User: Here is the target, a PASTA domain-containing protein from Nocardiaceae, or possibly one domain of it: MAGVVVAGAVSFGAAGVAQAGELIRVPNVTGMSVFGATERLSEAGFDNVIASSPDATGLVAGTTPRAGTLADEDTTVILLVPSD
And here is the starting nanobody: QVQLQESGGGLVQAGGSLRLSCAASGRTSSIFAMGWFRQAPGTEREFVAAIQVRTGRSYYADSVKGRFTISIDKAKNTVYLQMNSLKPEDTAVYYCAAAVRRGGIYYFSYWGQGTQVTVSS

Predicted starting complex, target first:
Amino acid sequence: MAGVVVAGAVSFGAAGVAQAGELIRVPNVTGMSVFGATERLSEAGFDNVIASSPDATGLVAGTTPRAGTLADEDTTVILLVPSD
Amino acid sequence: QVQLQESGGGLVQAGGSLRLSCAASGRTSSIFAMGWFRQAPGTEREFVAAIQVRTGRSYYADSVKGRFTISIDKAKNTVYLQMNSLKPEDTAVYYCAAAVRRGGIYYFSYWGQGTQVTVSS
């Protein structure tokens, strides 16, 4: 587990309040299925992921925040999936 | 199972403000997040803002950050989008959307009919 927190997110003894944690670069998941993109984002540390469309056959066209953006691990990443 | 009703769209002068509302009904306890998307003619649908129902945490597209504020009244299952300092490029149909969990993944599965916002210069 690479959840080292510079600010000692120690997190834990703490009051459970979100701390200034590490910034994580949003990976590029364009072209992946929603499932694959969600897994890749979770591996990077982003567990709050919402797809813009329930189209199970759609592929991710982009994200918000954009790929390459530094964001905290609590950031919600929106998978932009074109709906048809 | 979830129905969304937008209101508050209209015509406004550049620099002006509008407040959009979106009321959710039906199985609202399943809603993880509510948000707003917009689409201008000839363009792809664009994310605007979202708010997580339980935590109140909000997220914004870069193009609206600092000008738009999303908020929620949990008791009414209603989200609001306060749009300030409006520009002609904000002209679009604004859609409310609700995200629910399915198969371990959250999706914006429910959508309103849209409300037109027109910003004149």
Where does it sit?

Advisor: Numbering each chain sequentially, the nanobody's CDR3 lies along the target's I50, A51 and S52 and reaches a helix at V34. CDR2 meets the target's D72 to T76, and framework F47 rests on the target's T64 and I78. All structures and binding effects here are a model's predictions, not measurements.

User: What is the expected outcome of F108Y, compared with the starting design?

Advisor: Binding is likely much impaired. In CDR3, F108 packs against the target's I50, S52 and I78, and its backbone hydrogen-bonds to the target's A51. The mutant has no reliable pose, which suggests that this largely greasy spot cannot accommodate an added hydroxyl.

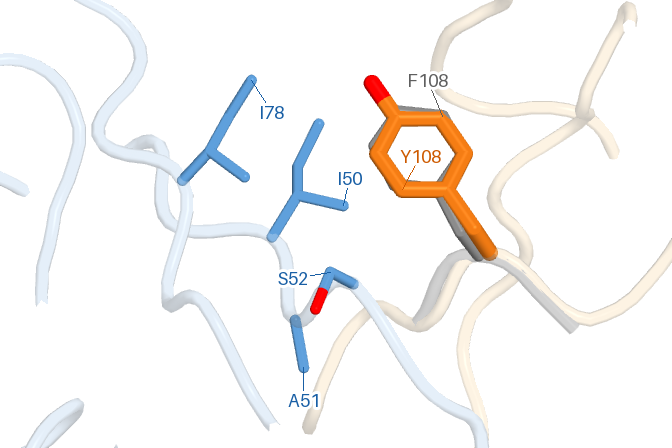
F108Y beside the target's I50, A51, S52 and I78, with the old side chain gray, the new one orange and target residues blue. In every panel, a dashed line is a polar contact in that particular model; the discussion ignores those that don't recur across predictions.

User: Does R57I give the target a stronger partner?

Advisor: No, a weaker one is predicted. R57, in CDR2, forms salt bridges with the target's D72 and D74. Isoleucine has no charge to offer these acids, which may be why the model cannot place the mutant with confidence.

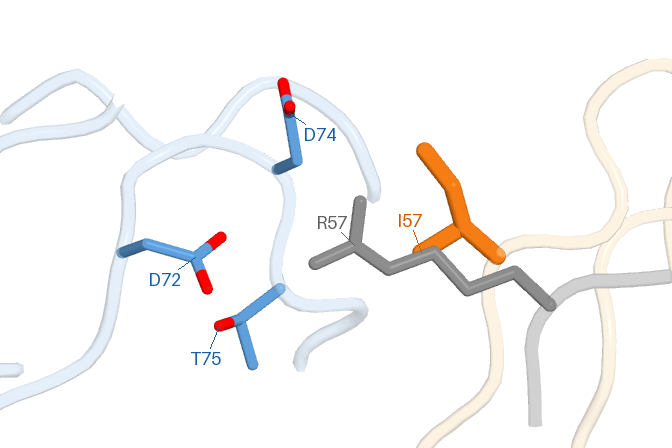
R57I with the target's D72, D74 and T75.

User: Is the mutant with V53R, R57N and I105L an upgrade or a downgrade?

Advisor: A predicted downgrade, with an uncertain pose. Originally, V53 in CDR2 has no stable contact, R57 pairs with the target's acids, and I105 in CDR3 touches the target's V34 and F35. Losing the salt bridges is a plausible cause, but the three effects cannot be separated.

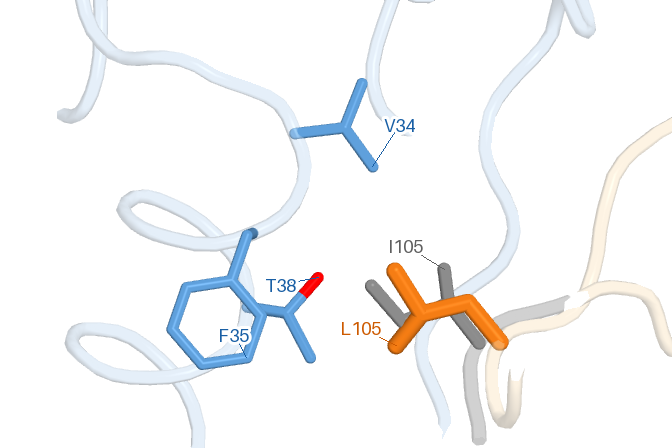
I105L with the target's V34, F35 and T38.

User: What should I expect from S58T, G104R and Y107F together?

Advisor: Binding is likely much improved, and this becomes the best design so far. Neither 58 in CDR2 nor 104 in CDR3 holds a steady contact before or after. F107 keeps the tyrosine's packing on the target's V34, P54 and A51 and adds D55 and A56.

Nearby, I105 shifts from the target's V34 and F35 to T38, and the nanobody's Y106 gains a backbone hydrogen bond to the target's V49. CDR3 may be better seated along the strand, though no single mutation can be credited.

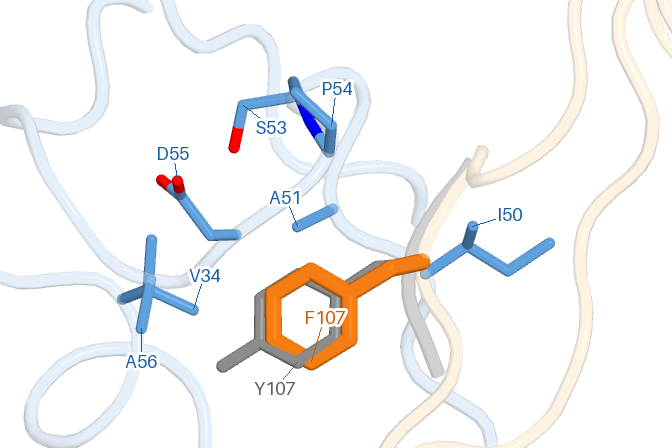
Y107F with the target's V34, A51, P54, D55 and A56.

User: Does adding R54E make a stronger partner?

Advisor: Yes, it is predicted to, and it is carried forward. This CDR2 position has no lasting target contact with either residue. The nanobody's I105 gains packing on the target's V49, but the contacts do not really explain how a charge reversal here helps.

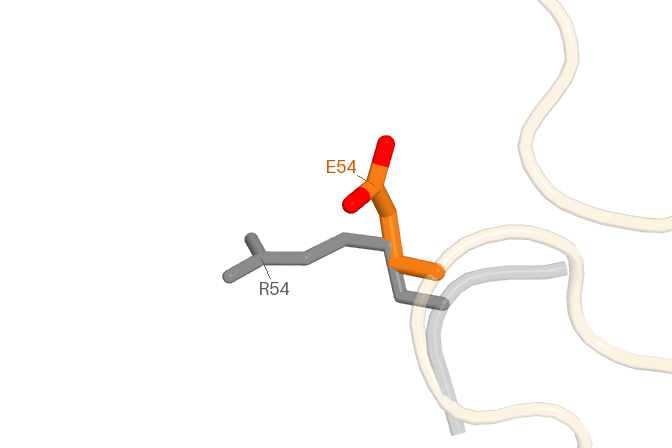
R54E, with no target residue close enough to be drawn.

User: Are V53W, R57N and F107Y together an upgrade or a downgrade?

Advisor: A large downgrade in predicted binding. W53 makes no steady contact, like the valine before it. N57 gives up arginine's salt bridge to the target's D72 and its hydrogen bonds to D74 and T75. Y107 loses the target's D55, and Y106's backbone bond to the target's V49 disappears. Any of these losses could contribute.

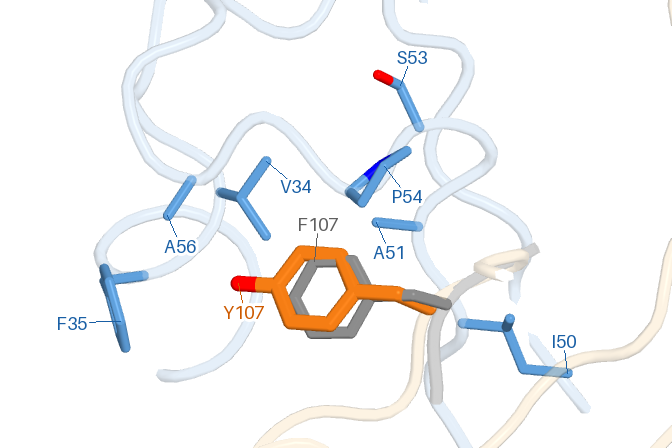
F107Y with the target's V34, A51, P54 and A56.

User: How is A50R expected to compare with the best design so far?

Advisor: It is likely far worse. The nanobody's A50, in CDR2, only grazes the target's I78. Arginine packs on the target's T76 and hydrogen-bonds to it, but Y59 loses its own hold on that threonine, and F47 leaves the target's L80. The long side chain seems to displace more useful contacts than it adds.

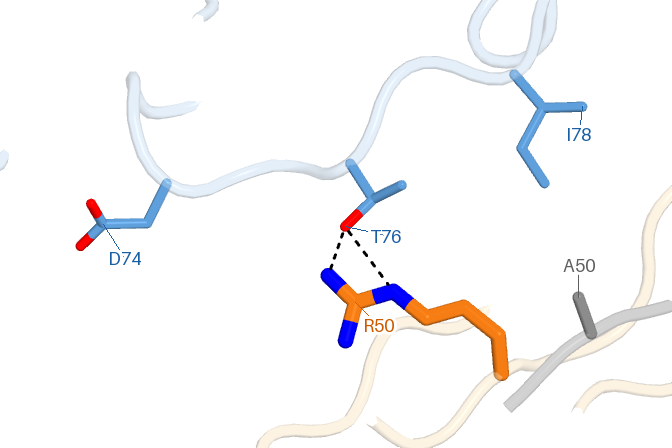
A50R with the target's D74, T76 and I78.

User: Does I105Y strengthen binding?

Advisor: No, it is predicted to weaken it greatly. I105 lies against the target's T38 and V49, whereas tyrosine touches F35 and T38. Y106's backbone bond to the target's V49 is lost, as is Q52's hydrogen bond to the target's T76. The larger ring may lever CDR3 away from the strand.

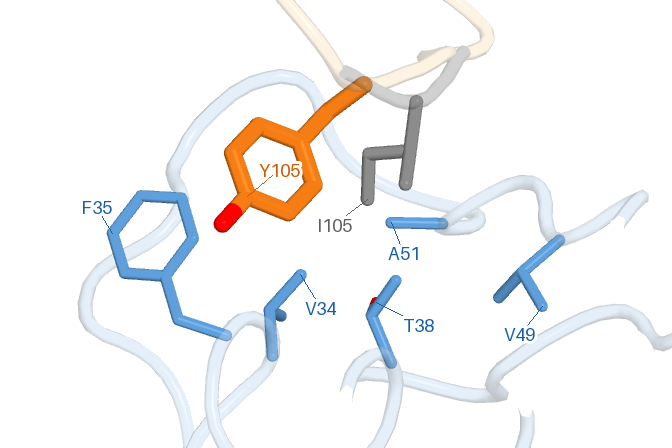
I105Y with the target's F35, T38 and V49.

User: Is S109G an upgrade or a downgrade?

Advisor: A large predicted downgrade. S109, in CDR3, merely brushes the target's P54, and glycine has no stable contact. Farther off, framework D62 loses its salt bridge to the target's R66, and Y59 its bond to the backbone of the target's T76. Glycine may loosen the loop, but the local contacts do not account for so large an effect.

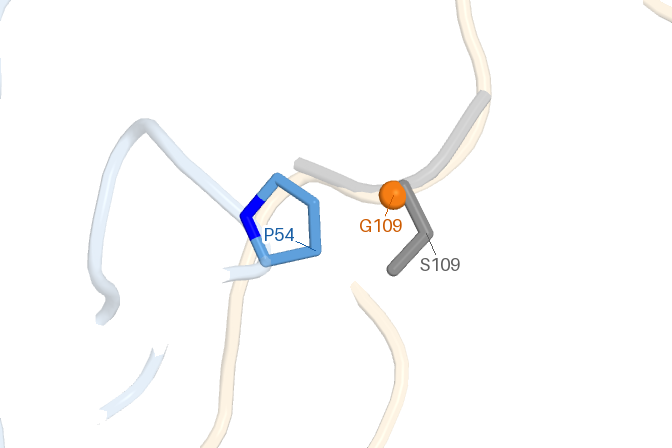
S109G with the target's P54.

User: What is the outlook for R57F, I105M and F108Y combined?

Advisor: Binding is likely much impaired, and no dependable pose emerges. The mutations replace the salt bridge partner of the target's D72, the isoleucine on its T38 and V49, and the phenylalanine on its I50 and S52. F108Y was already damaging alone, so this says little about the other two.

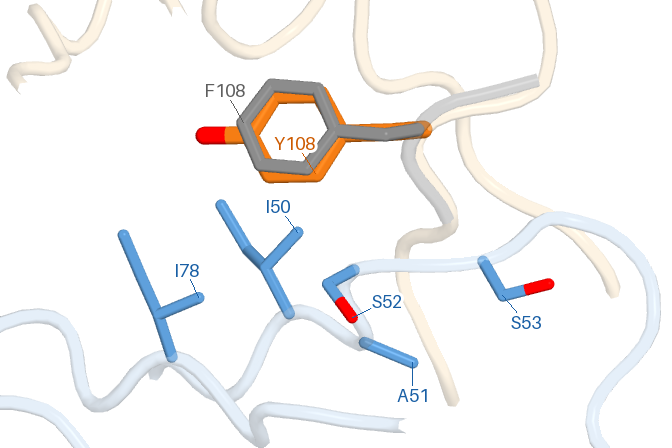
F108Y with the target's I50, A51, S52 and I78.

User: Does A99I give the target a stronger partner?

Advisor: No, a much weaker one in the prediction. A99, in CDR3, packs on the target's I50, as do the nanobody's F32, Y106 and F108. With isoleucine the pose becomes uncertain, probably because this crowded cluster has no room for a branched side chain.

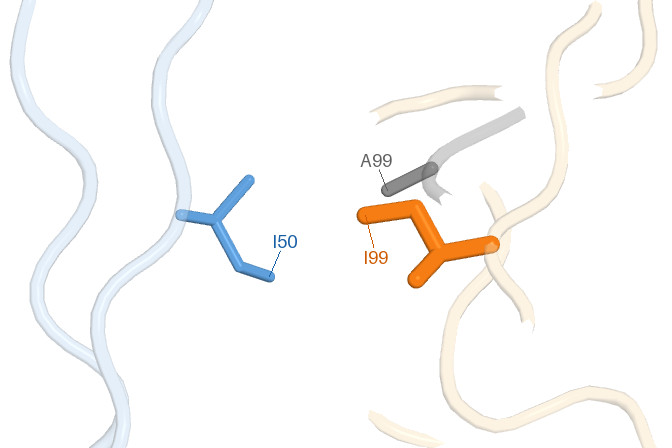
A99I with the target's I50.

User: Is Q52E an upgrade or a downgrade?

Advisor: A predicted upgrade, and it joins the best design so far. In CDR2, glutamate hydrogen-bonds to the target's T76 just as glutamine does. Y59 gains packing on the target's I78 and R57 on its D74, while F107 lets go of its V34 and D55. A carboxylate may accept the threonine's hydrogen bond more strongly, though the contacts do not establish that.

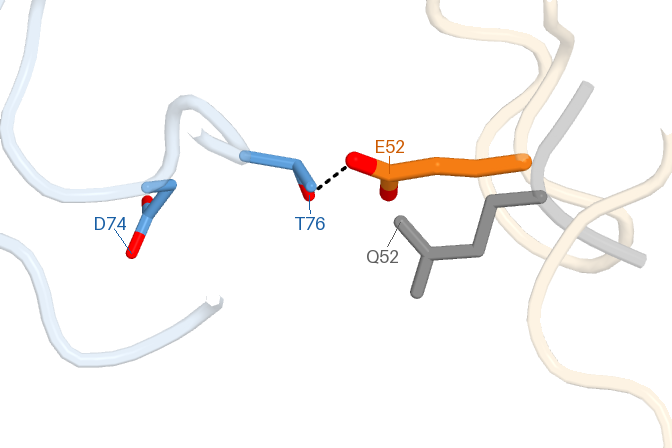
Q52E with the target's D74 and T76.

User: What is the expected effect of F32L?

Advisor: Binding is likely far poorer. F32, in CDR1, packs on the target's I50, and leucine does not keep that contact. CDR3 shifts too: I105 leaves the target's V49, and R104, which by now reaches the target's helix, loses T38 and S42. Leucine is hydrophobic, but apparently lacks the ring's reach.

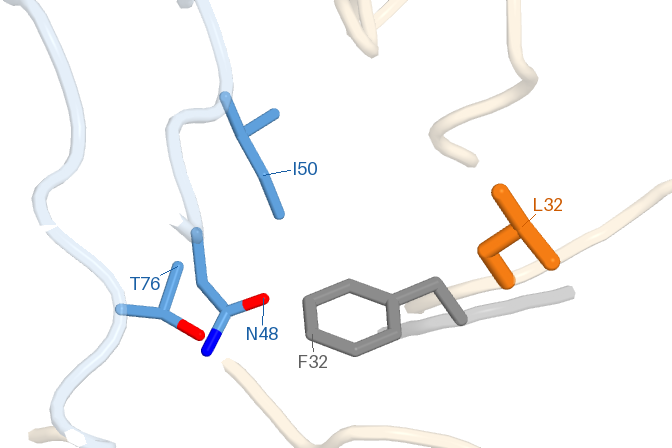
F32L with the target's N48, I50 and T76.

User: Does Y59F make a stronger partner?

Advisor: No, the prediction is a weaker one. Y59, in CDR2, packs on the target's T76 and I78 and hydrogen-bonds to the T76 backbone. Phenylalanine retains only the packing on T76, so the hydroxyl appears to anchor the ring.

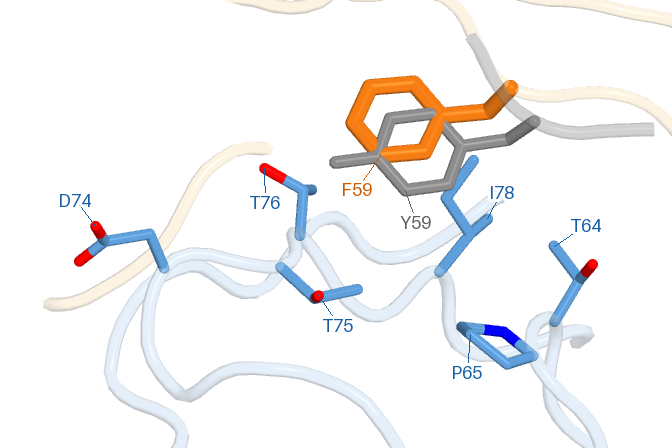
Y59F with the target's T75, T76 and I78.

User: Is R104S an upgrade or a downgrade?

Advisor: Neither; it is predicted to be a sideways move, and R104 stays. Arginine packs on the target's T38, forms a salt bridge with E39 and hydrogen-bonds to S42. Serine loses all of this at no evident cost, perhaps because water competes well for polar groups on the helix surface.

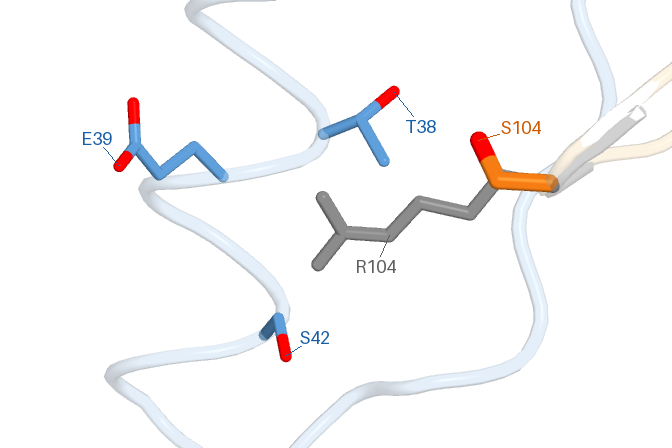
R104S with the target's T38, E39 and S42.

User: How is Y106R expected to fare?

Advisor: Binding is likely much impaired. Y106 packs on the target's I50 and makes backbone hydrogen bonds to its V49 and A51. Arginine keeps the I50 and A51 contacts but loses the V49 bond, and both R104 and I105 come off the target's T38. The aromatic side chain probably helps hold the backbone in position for pairing.

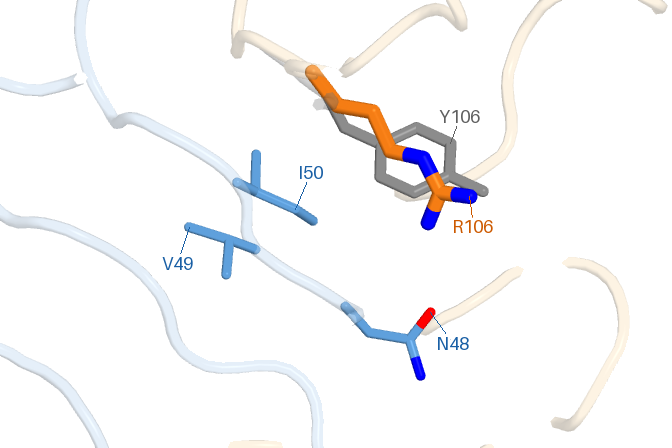
Y106R with the target's N48, V49 and I50.

User: Does A33Y strengthen binding?

Advisor: No, it is predicted to weaken it. A33, in CDR1, scarcely reaches the target's I50. Tyrosine packs on the target's I50 and T76 and hydrogen-bonds to T76, but the nanobody's F32 loses I50 and its E52 loses T76. The new ring seems to compete with neighbours that already serve those residues.

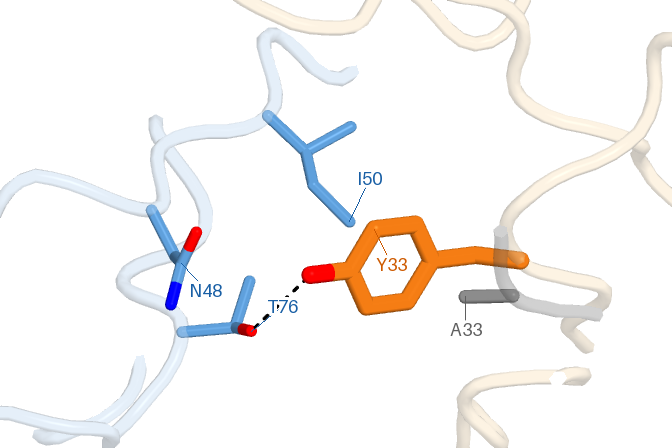
A33Y with the target's N48, I50 and T76.

User: Is the combination of E52D, R57Y and R104K an upgrade or a downgrade?

Advisor: A large predicted downgrade, with no trustworthy pose. Aspartate shortens the side chain bonded to the target's T76, tyrosine removes the charge facing its D72, and lysine replaces the arginine at its E39. Since position 104 tolerates serine, the CDR2 mutations are the likelier causes, though neither is isolated.

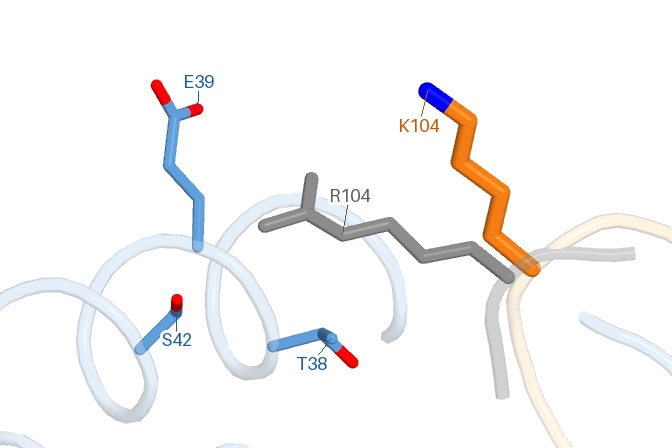
R104K with the target's T38, E39 and S42.

User: Which design is best overall?

Advisor: The one carrying Q52E, R54E, S58T, G104R and Y107F. It has a confidently modelled interface and is predicted to bind far better than the start: QVQLQESGGGLVQAGGSLRLSCAASGRTSSIFAMGWFRQAPGTEREFVAAIEVETGRTYYADSVKGRFTISIDKAKNTVYLQMNSLKPEDTAVYYCAAAVRRGRIYFFSYWGQGTQVTVSS

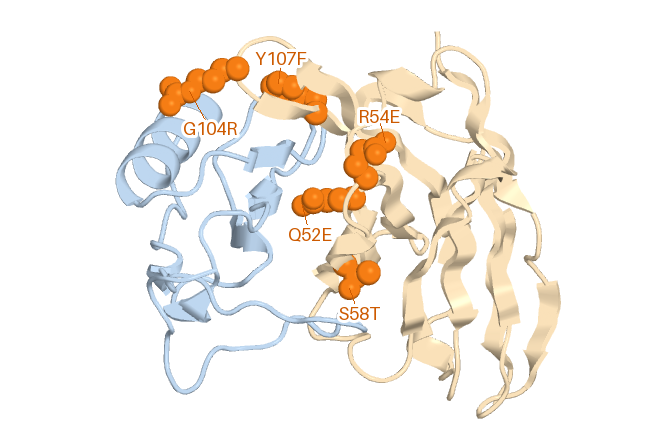
The final complex, with the target pale blue, the nanobody pale orange and the side chains that differ from the start as orange spheres.

User: So what does this target want from a binder?

Advisor: The predictions favor a close hydrophobic fit around the target's I50, made by the nanobody's F32, a small A99, an aromatic Y106 and F108 without a hydroxyl. The CDR3 backbone pairs with the target's V49 and A51, flanked by a compact I105 and by F107, though phenylalanine's benefit there is never isolated.

In CDR2, they favor arginine at 57 facing the target's D72, with glutamate at 52 and tyrosine at 59 hydrogen-bonding to the target's T76. E54 and S109 are also preferred, for less clear reasons, while R104's contacts with the helix appear dispensable.

They disfavor bulky replacements for the nanobody's alanines at 33, 50 and 99, tyrosine at 105, and removing the charge at 57. Above all, avoid side chains that add a contact by displacing those already on the target's I50 and T76.